Scientist: The target is a bacterial low-complexity protein: MSDLTRKDVIMILATTETARLTGVDLSGLDLSGLNFAGANLIRADLSGTDLTNAYMRHCVLEEADLEGAILVNANFRDANLKGCNLKGAQLQGANLTDANLSGVELDAMQKEQAKGVWLP

The starting binder is a nanobody, numbered sequentially along its chain: QVQLVESGGGLVQAGGSLRLSCAASGYISSDYVFGWYRQAPGKERELVAGIGWSSPKTYYADSVKGRFTISRDNAKNTVYLQMNSLKPEDTAVYYCAARDLGDPSAMYWGQGTQVTVSS

Predicted complex (target, then binder):
Amino acid sequence: MSDLTRKDVIMILATTETARLTGVDLSGLDLSGLNFAGANLIRADLSGTDLTNAYMRHCVLEEADLEGAILVNANFRDANLKGCNLKGAQLQGANLTDANLSGVELDAMQKEQAKGVWLP
Amino acid sequence: QVQLVESGGGLVQAGGSLRLSCAASGYISSDYVFGWYRQAPGKERELVAGIGWSSPKTYYADSVKGRFTISRDNAKNTVYLQMNSLKPEDTAVYYCAARDLGDPSAMYWGQGTQVTVSS
Repeated sequence: MSDLTRKDVIMILATTETARLTGVDLSGLDLSGLNFAGANLIRADLSGTDLTNAYMRHCVLEEADLEGAILVNANFRDANLKGCNLKGAQLQGANLTDANLSGVELDAMQKEQAKGVWLP
Repeated sequence: QVQLVESGGGLVQAGGSLRLSCAASGYISSDYVFGWYRQAPGKERELVAGIGWSSPKTYYADSVKGRFTISRDNAKNTVYLQMNSLKPEDTAVYYCAARDLGDPSAMYWGQGTQVTVSS
């Protein structure tokens, strides 16, 4: 479980130009609707985290754990998701346009749920 | 590692003002964020205001917006909380806290300063 609360995350986002959350345990939190634009979430634990409607444009999520995360309508446009774990994540309406998905496995349902995923 | 010492608390009439100071010693990088928290007897500690060490951006709890102002003076390694239009509900021990975003599990706390607002 995360050591941070939703209010901690709100304060960090509100007081920094680019939030640095590298390796931070954010698992299981309700972070819905928050603006993470440009945040550094490299290797963050976002497993089971609710990111419904979160604004994640330009975030760096390399090797982050998003297993079972709720990503409904989240905006990951231009985000770097290289090597992240999306197993079991809910991607209905999520925008992955121009995201870096190198090394990411998406099952067939996830590819249909998300926007901007181009199948090779 | 950072050590924090608060000062400026005291007894004040409702409607009055106090200015709290938080003197930080030790290494402070650009990745630090500072917060003022308060805890009234029998209540949970709550975040009141926050400021980044390298950013002018601030955060305020709804209960203090428009009345409290957080600021910093980097040359003096000090964070301030200007508290105006004080209410009896603001009575609490006020704590300065620092979080290093390079190790966000590490949070540093001062010992607290008592603010008492009389009716």

How does it sit?

Colleague: The structures and outcomes here all come from computation, with no measurement behind them. The nanobody covers a helical stretch and nearby loops close to the target's N terminus. Its V33, L47, Y59, L101 and P104 meet a hydrophobic patch formed by target I10, M11, I12, A14 and V24. Binder D31 and R99 form salt bridges with target R20 and D8, while S55 and K57 hydrogen-bond to target E17 and the T16 backbone, respectively.

Scientist: Take K to R at position 57, G to A at 102 and P to L at 104. In CDR2, K57 lies along target A14 through E17; in CDR3, G102 grazes target R20 and P104 meets V24. What is the expected affinity change?

Colleague: A large decrease, with no reliable pose. Any of the mutations could be responsible. The starting design remains our baseline, the best so far.

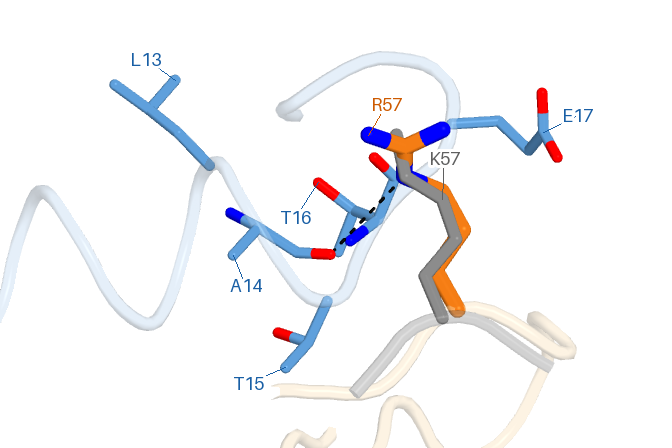
K to R at position 57 beside target L13 through E17, with the old side chain gray, the new one orange and target residues blue. These views use one predicted model apiece and draw its polar contacts as dashes; the text goes by what most predictions agree on, which may be fewer bonds.

Scientist: Consider V to I at position 33 in CDR1, S to T at 55 and L to T at 101. The old residues contact target M11, E17 and I12, respectively. Is predicted binding diminished?

Colleague: No, it is enhanced, and this becomes the baseline. I33 reaches target I12 as well as M11. T55 hydrogen-bonds to the target's T15 backbone and rests against E17, while T101 keeps I12. The fit may be closer, though no single mutation can be credited.

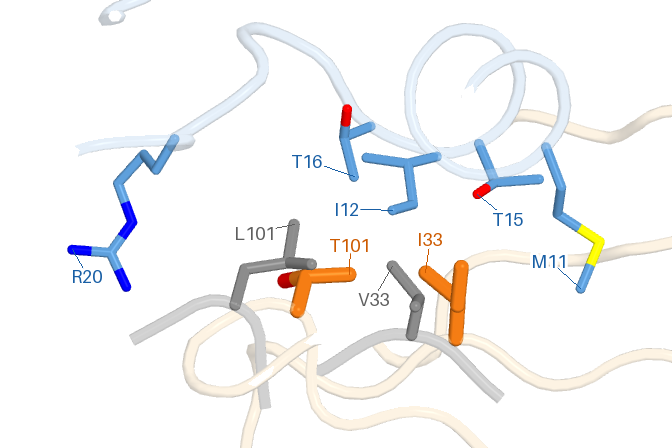
V to I at position 33 and L to T at 101, with target M11, I12, T15, T16 and R20.

Scientist: How do F to L at position 34 and G to N at 50 change affinity? Both old residues brush target M11, and G50 also brushes T15.

Colleague: They probably lower it sharply; no dependable pose emerges. Position 34 usually faces the nanobody's core, so reshaping it might disturb the fold, or N50 might crowd the target.

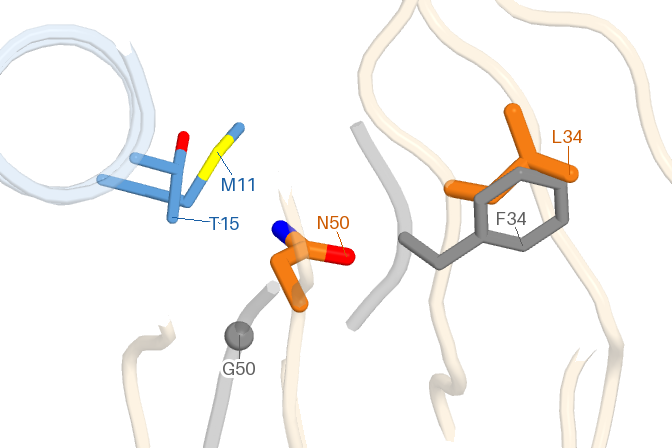
G to N at position 50 and F to L at 34, near target M11 and T15.

Scientist: Would I to S at position 33 with G to V at 102 strengthen the grip? I33 sits against target M11 and I12, and G102 has no stable contact.

Colleague: Yes, predicted binding strengthens, and both carry forward. S33 trades hydrophobic packing for a hydrogen bond to target T15, and V102 leans on R20. Binder T101 also gains target T16, and P104 gains I12. A small hydroxyl may suit T15 while valine covers arginine's hydrocarbon stem, but their contributions can't be separated.

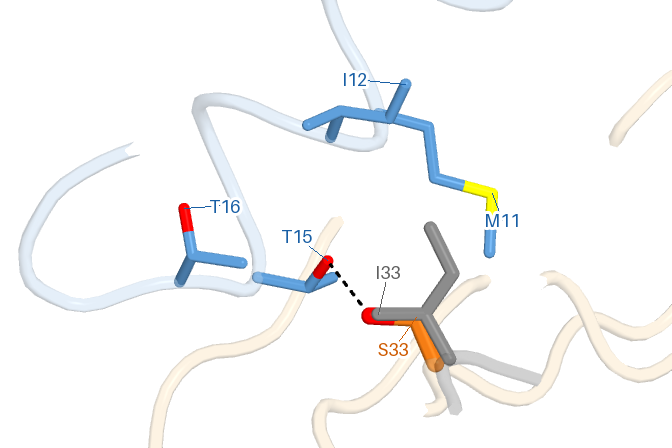
I to S at position 33, with target M11, I12, T15 and T16.

Scientist: P104 now nestles among target L4, I12 and V24. Is binding preserved, improved or reduced following P to L at position 104 alone?

Colleague: Greatly reduced, in the prediction. Leucine touches the same residues, but binder T101 loses target I12. Proline's ring restricts the backbone, so it may hold CDR3 in a shape that hydrophobicity alone cannot supply.

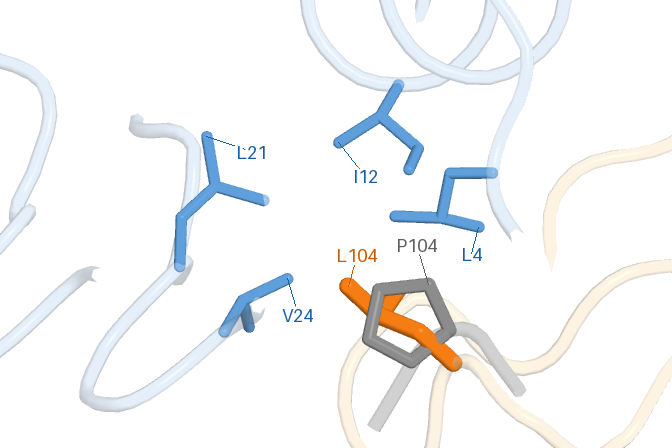
P to L at position 104, among target L4, I12, L21 and V24.

Scientist: Y32, in CDR1, makes no lasting target contact. What affinity change is expected for Y to L at position 32?

Colleague: None to speak of. Leucine makes no lasting contact either, which likely explains the tolerance. The baseline keeps tyrosine.

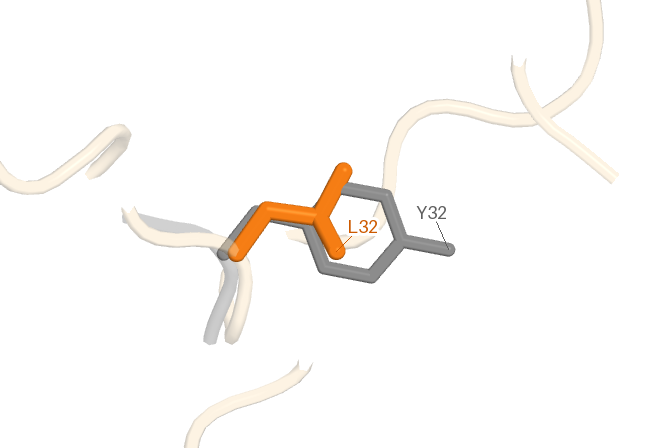
Y to L at position 32, with no target residue close enough to draw.

Scientist: Take I to S at position 51, R to I at 99 and V to D at 102. I51 skims target T15, R99 lies against I12 and pairs with D8, and V102 covers R20. Is predicted binding diminished?

Colleague: Yes, severely. S51 still skims T15, and I99 keeps I12 but gives up D8. D102 forms a salt bridge with R20, and binder Y37 and M107 pick up target D8. However, binder T55, T101 and P104 lose target E17, I12 and L4, respectively. The new contacts apparently cannot repay the lost charge pair and packing.

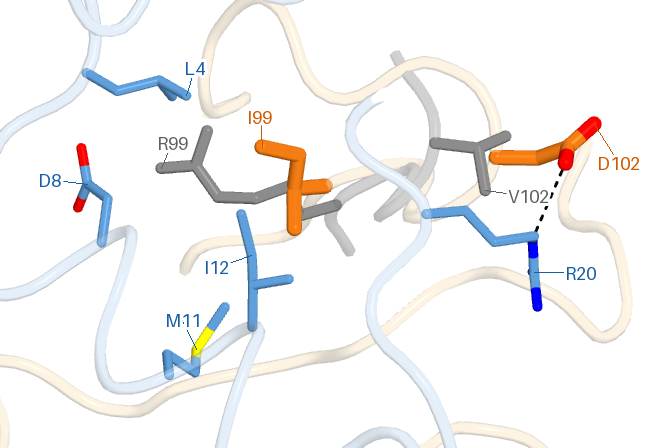
R to I at position 99 and V to D at 102, with target L4, D8, M11, I12 and R20.

Scientist: P56, in CDR2, only just reaches target E17. How does P to G at position 56 change affinity?

Colleague: It probably raises it, giving a new baseline. Glycine has no persistent contact itself. Binder T55 shifts from target E17 to T16, while K57 lets go of A14 and E17. Those contacts don't explain the gain; perhaps a more flexible backbone lets the loop settle.

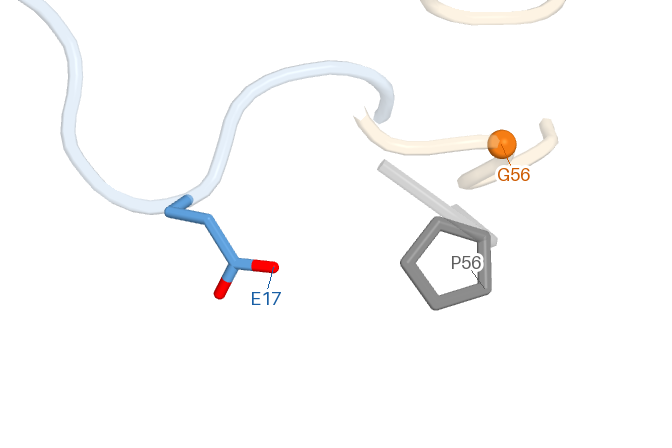
P to G at position 56, near target E17.

Scientist: Would G to I at position 35, G to Y at 52 and Y to I at 59 strengthen the grip? The glycines lightly touch target M11 and T15, respectively, and Y59 covers I10 and A14.

Colleague: No, the modelled grip is far weaker, with no trustworthy pose. Bulk replacing the glycines could obstruct the target helix, and losing the aromatic ring could cost packing.

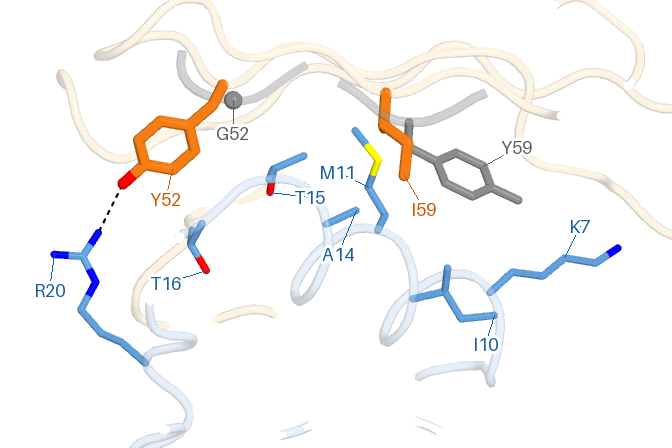
Y to I at position 59 and G to Y at 52, with target residues including I10, M11, A14 and T15.

Scientist: F34 grazes target M11, and S105 in CDR3 has no regular partner. Is binding preserved, improved or reduced following F to Y at position 34 and S to T at 105?

Colleague: Reduced, as modelled. Y34 still grazes M11, T105 reaches target D3, and binder K57 gains a salt bridge with E17. But K57 loses its hydrogen bond to the target's T16 backbone, T101 loses I12 and P104 loses L4. The established contacts seem worth more than the new ones.

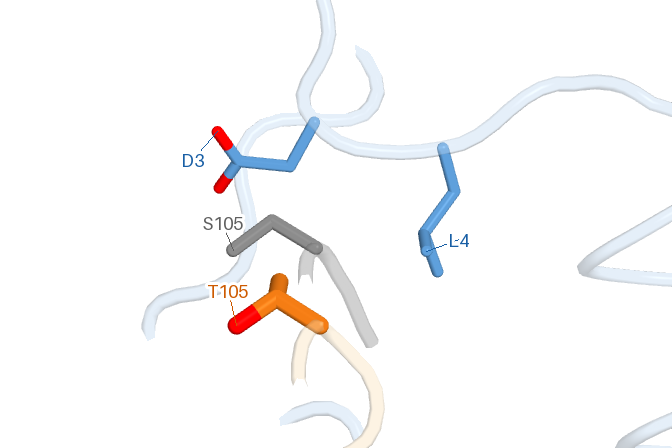
S to T at position 105, near target D3 and L4.

Scientist: K57 runs along target T15 and T16 and hydrogen-bonds to the T16 backbone. What is the expected affinity change for K to V at position 57?

Colleague: A large decrease, with no credible pose. Valine lacks lysine's reach and its amino group. Since the earlier variant containing arginine also fares badly, positive charge alone may not suffice, though other mutations cloud that comparison.

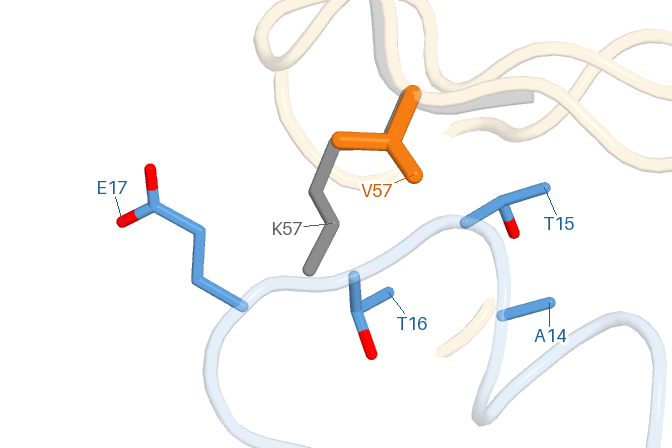
K to V at position 57, beside target A14 through E17.

Scientist: G50 makes only glancing contact with target M11 and T15. Is predicted binding diminished with G to I at position 50?

Colleague: Yes, diminished. Isoleucine presses against both, and binder Y59 gains M11, but S33 loses its hydrogen bond to target T15 and T101 loses I12. Added bulk may displace the helix, which would also fit the variant containing asparagine here.

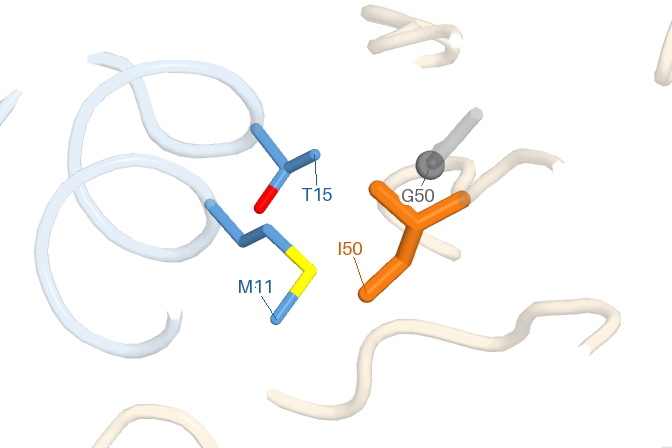
G to I at position 50, against target M11 and T15.

Scientist: How do G to L at position 35, I to W at 51 and V to P at 102 change affinity? G35 and I51 brush target M11 and T15, respectively, and V102 rests on R20.

Colleague: They probably lower it steeply, and the pose is uncertain. The larger side chains may not fit, or proline may distort CDR3.

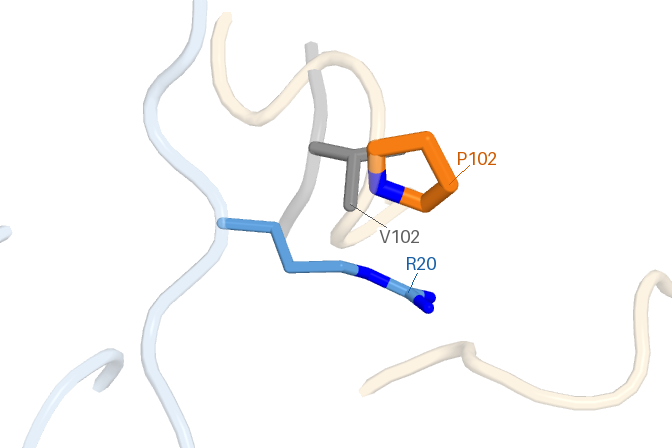
V to P at position 102, near target R20.

Scientist: Consider K to N at position 57, Y to E at 59 and R to N at 99. The originals hold the target's T15 and T16, I10 and A14, and D8 and I12, respectively. Would this strengthen the grip?

Colleague: No, the predicted grip weakens greatly, leaving no convincing pose. The variant removes the charge that pairs with D8, shortens the side chain reaching T16 and puts an acid by a hydrophobic surface. Each is a plausible cost.

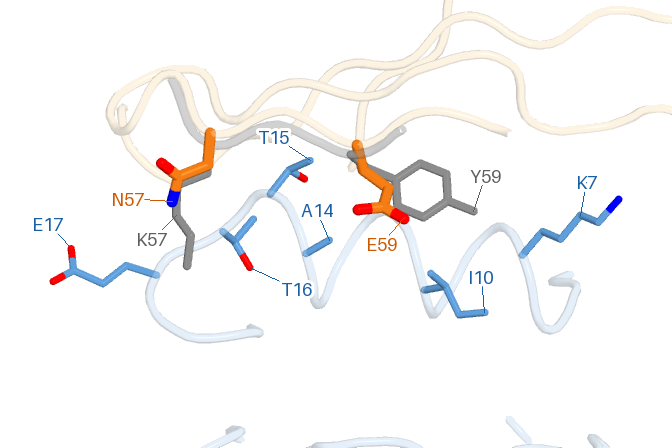
K to N at position 57 and Y to E at 59, with target residues including I10, A14, T15 and T16.

Scientist: Is binding preserved, improved or reduced following I to L at position 51 with K to V at 57? I51 skims target T15, and K57 holds T15 and T16.

Colleague: Heavily reduced in the prediction, without a reliable pose. Valine at 57 does that alone, so this says little about leucine at 51.

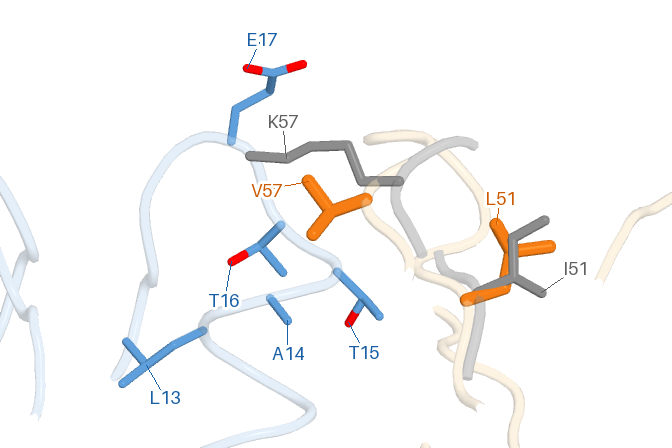
K to V at position 57 and I to L at 51, laid onto the baseline's pose beside target L13 through E17.

Scientist: D31, in CDR1, forms a salt bridge with target R20. What affinity change is expected for D to E at position 31?

Colleague: Essentially none. Glutamate keeps the bridge, suggesting that arginine's flexible side chain accommodates either length of acid. The baseline retains aspartate.

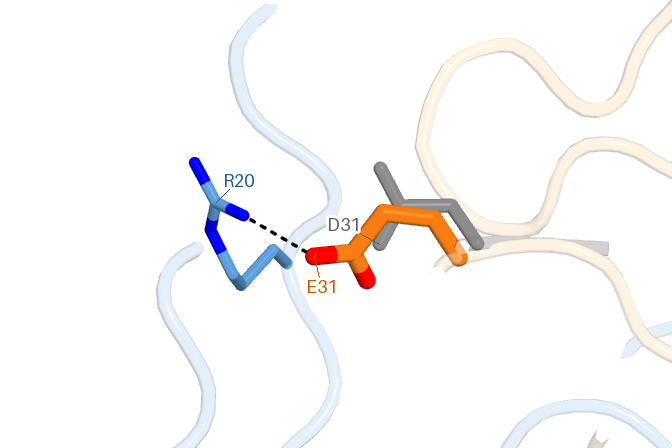
D to E at position 31, with target R20.

Scientist: Take G to F at position 52, T to L at 58 and P to I at 104. G52 and T58 graze target T15 and A14, respectively, while P104 meets L4, I12 and V24. Is predicted binding diminished?

Colleague: Yes, drastically, and no firm pose appears. Losing proline is a suspect, given the leucine variant at 104, but a ring at 52 could also crowd T15.

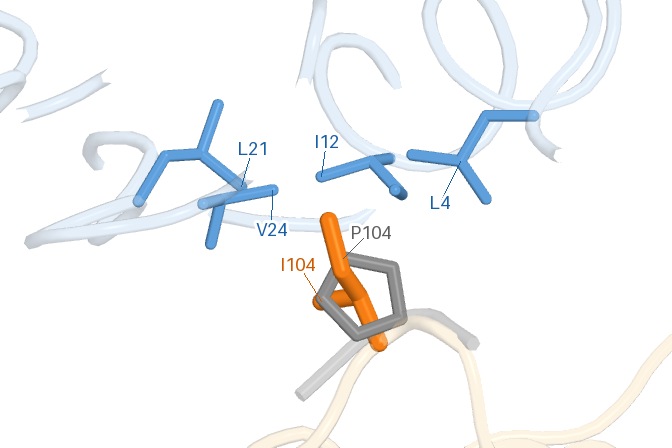
P to I at position 104, laid onto the baseline's pose among target L4, I12, L21 and V24.

Scientist: How do I to D at position 51, T to Y at 55 and R to A at 99 change affinity? I51 brushes target T15, T55 holds the T15 backbone and T16, and R99 engages D8 and I12.

Colleague: They probably lower it greatly, with no dependable pose. Aspartate may bury a charge, tyrosine may be too large, and alanine cannot pair with D8. Their shares are unresolved.

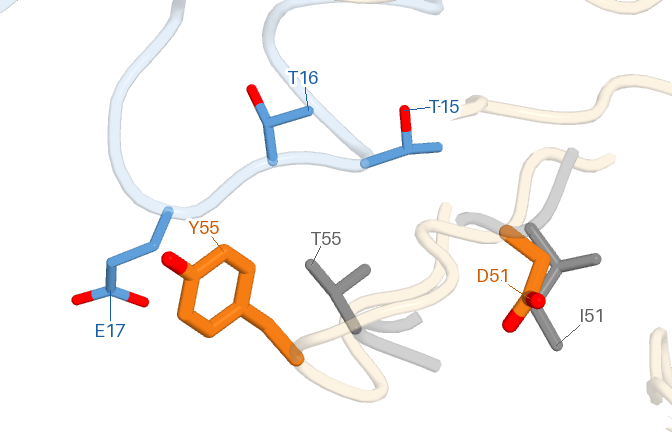
T to Y at position 55 and I to D at 51, near target T15, T16 and E17.

Scientist: Which design is best overall?

Colleague: The baseline carrying V to S at position 33, S to T at 55, P to G at 56, L to T at 101 and G to V at 102. It has a confidently modelled interface and is predicted to bind far better than the start.

Its sequence is: QVQLVESGGGLVQAGGSLRLSCAASGYISSDYSFGWYRQAPGKERELVAGIGWSTGKTYYADSVKGRFTISRDNAKNTVYLQMNSLKPEDTAVYYCAARDTVDPSAMYWGQGTQVTVSS

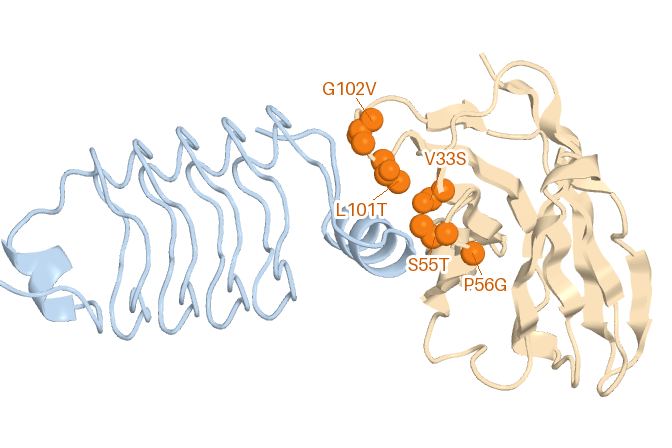
The final complex, with the target pale blue, the binder pale orange and side chains that differ from the start as orange spheres.

Scientist: What does this target want from a binder?

Colleague: The predictions favor small hydroxyl side chains at binder positions 33 and 55 and lysine at 57, hydrogen-bonding to target T15 and T16. Opposite charges suit the flanks: either acid at 31 for target R20, and arginine at 99 for D8. For packing, they favor L47 on target M11, Y59 on I10 and A14, T101 on I12 and T16, V102 on R20, and P104 among L4, I12 and V24.

Single mutations give the clearest support, for lysine at 57, proline at 104 and glycine at 50 and 56. The predictions disfavor bulk at 50 and, less certainly, at 35 and 52, along with new contacts that come at the expense of the hydrogen bonds to target T15 and T16 or the packing on I12.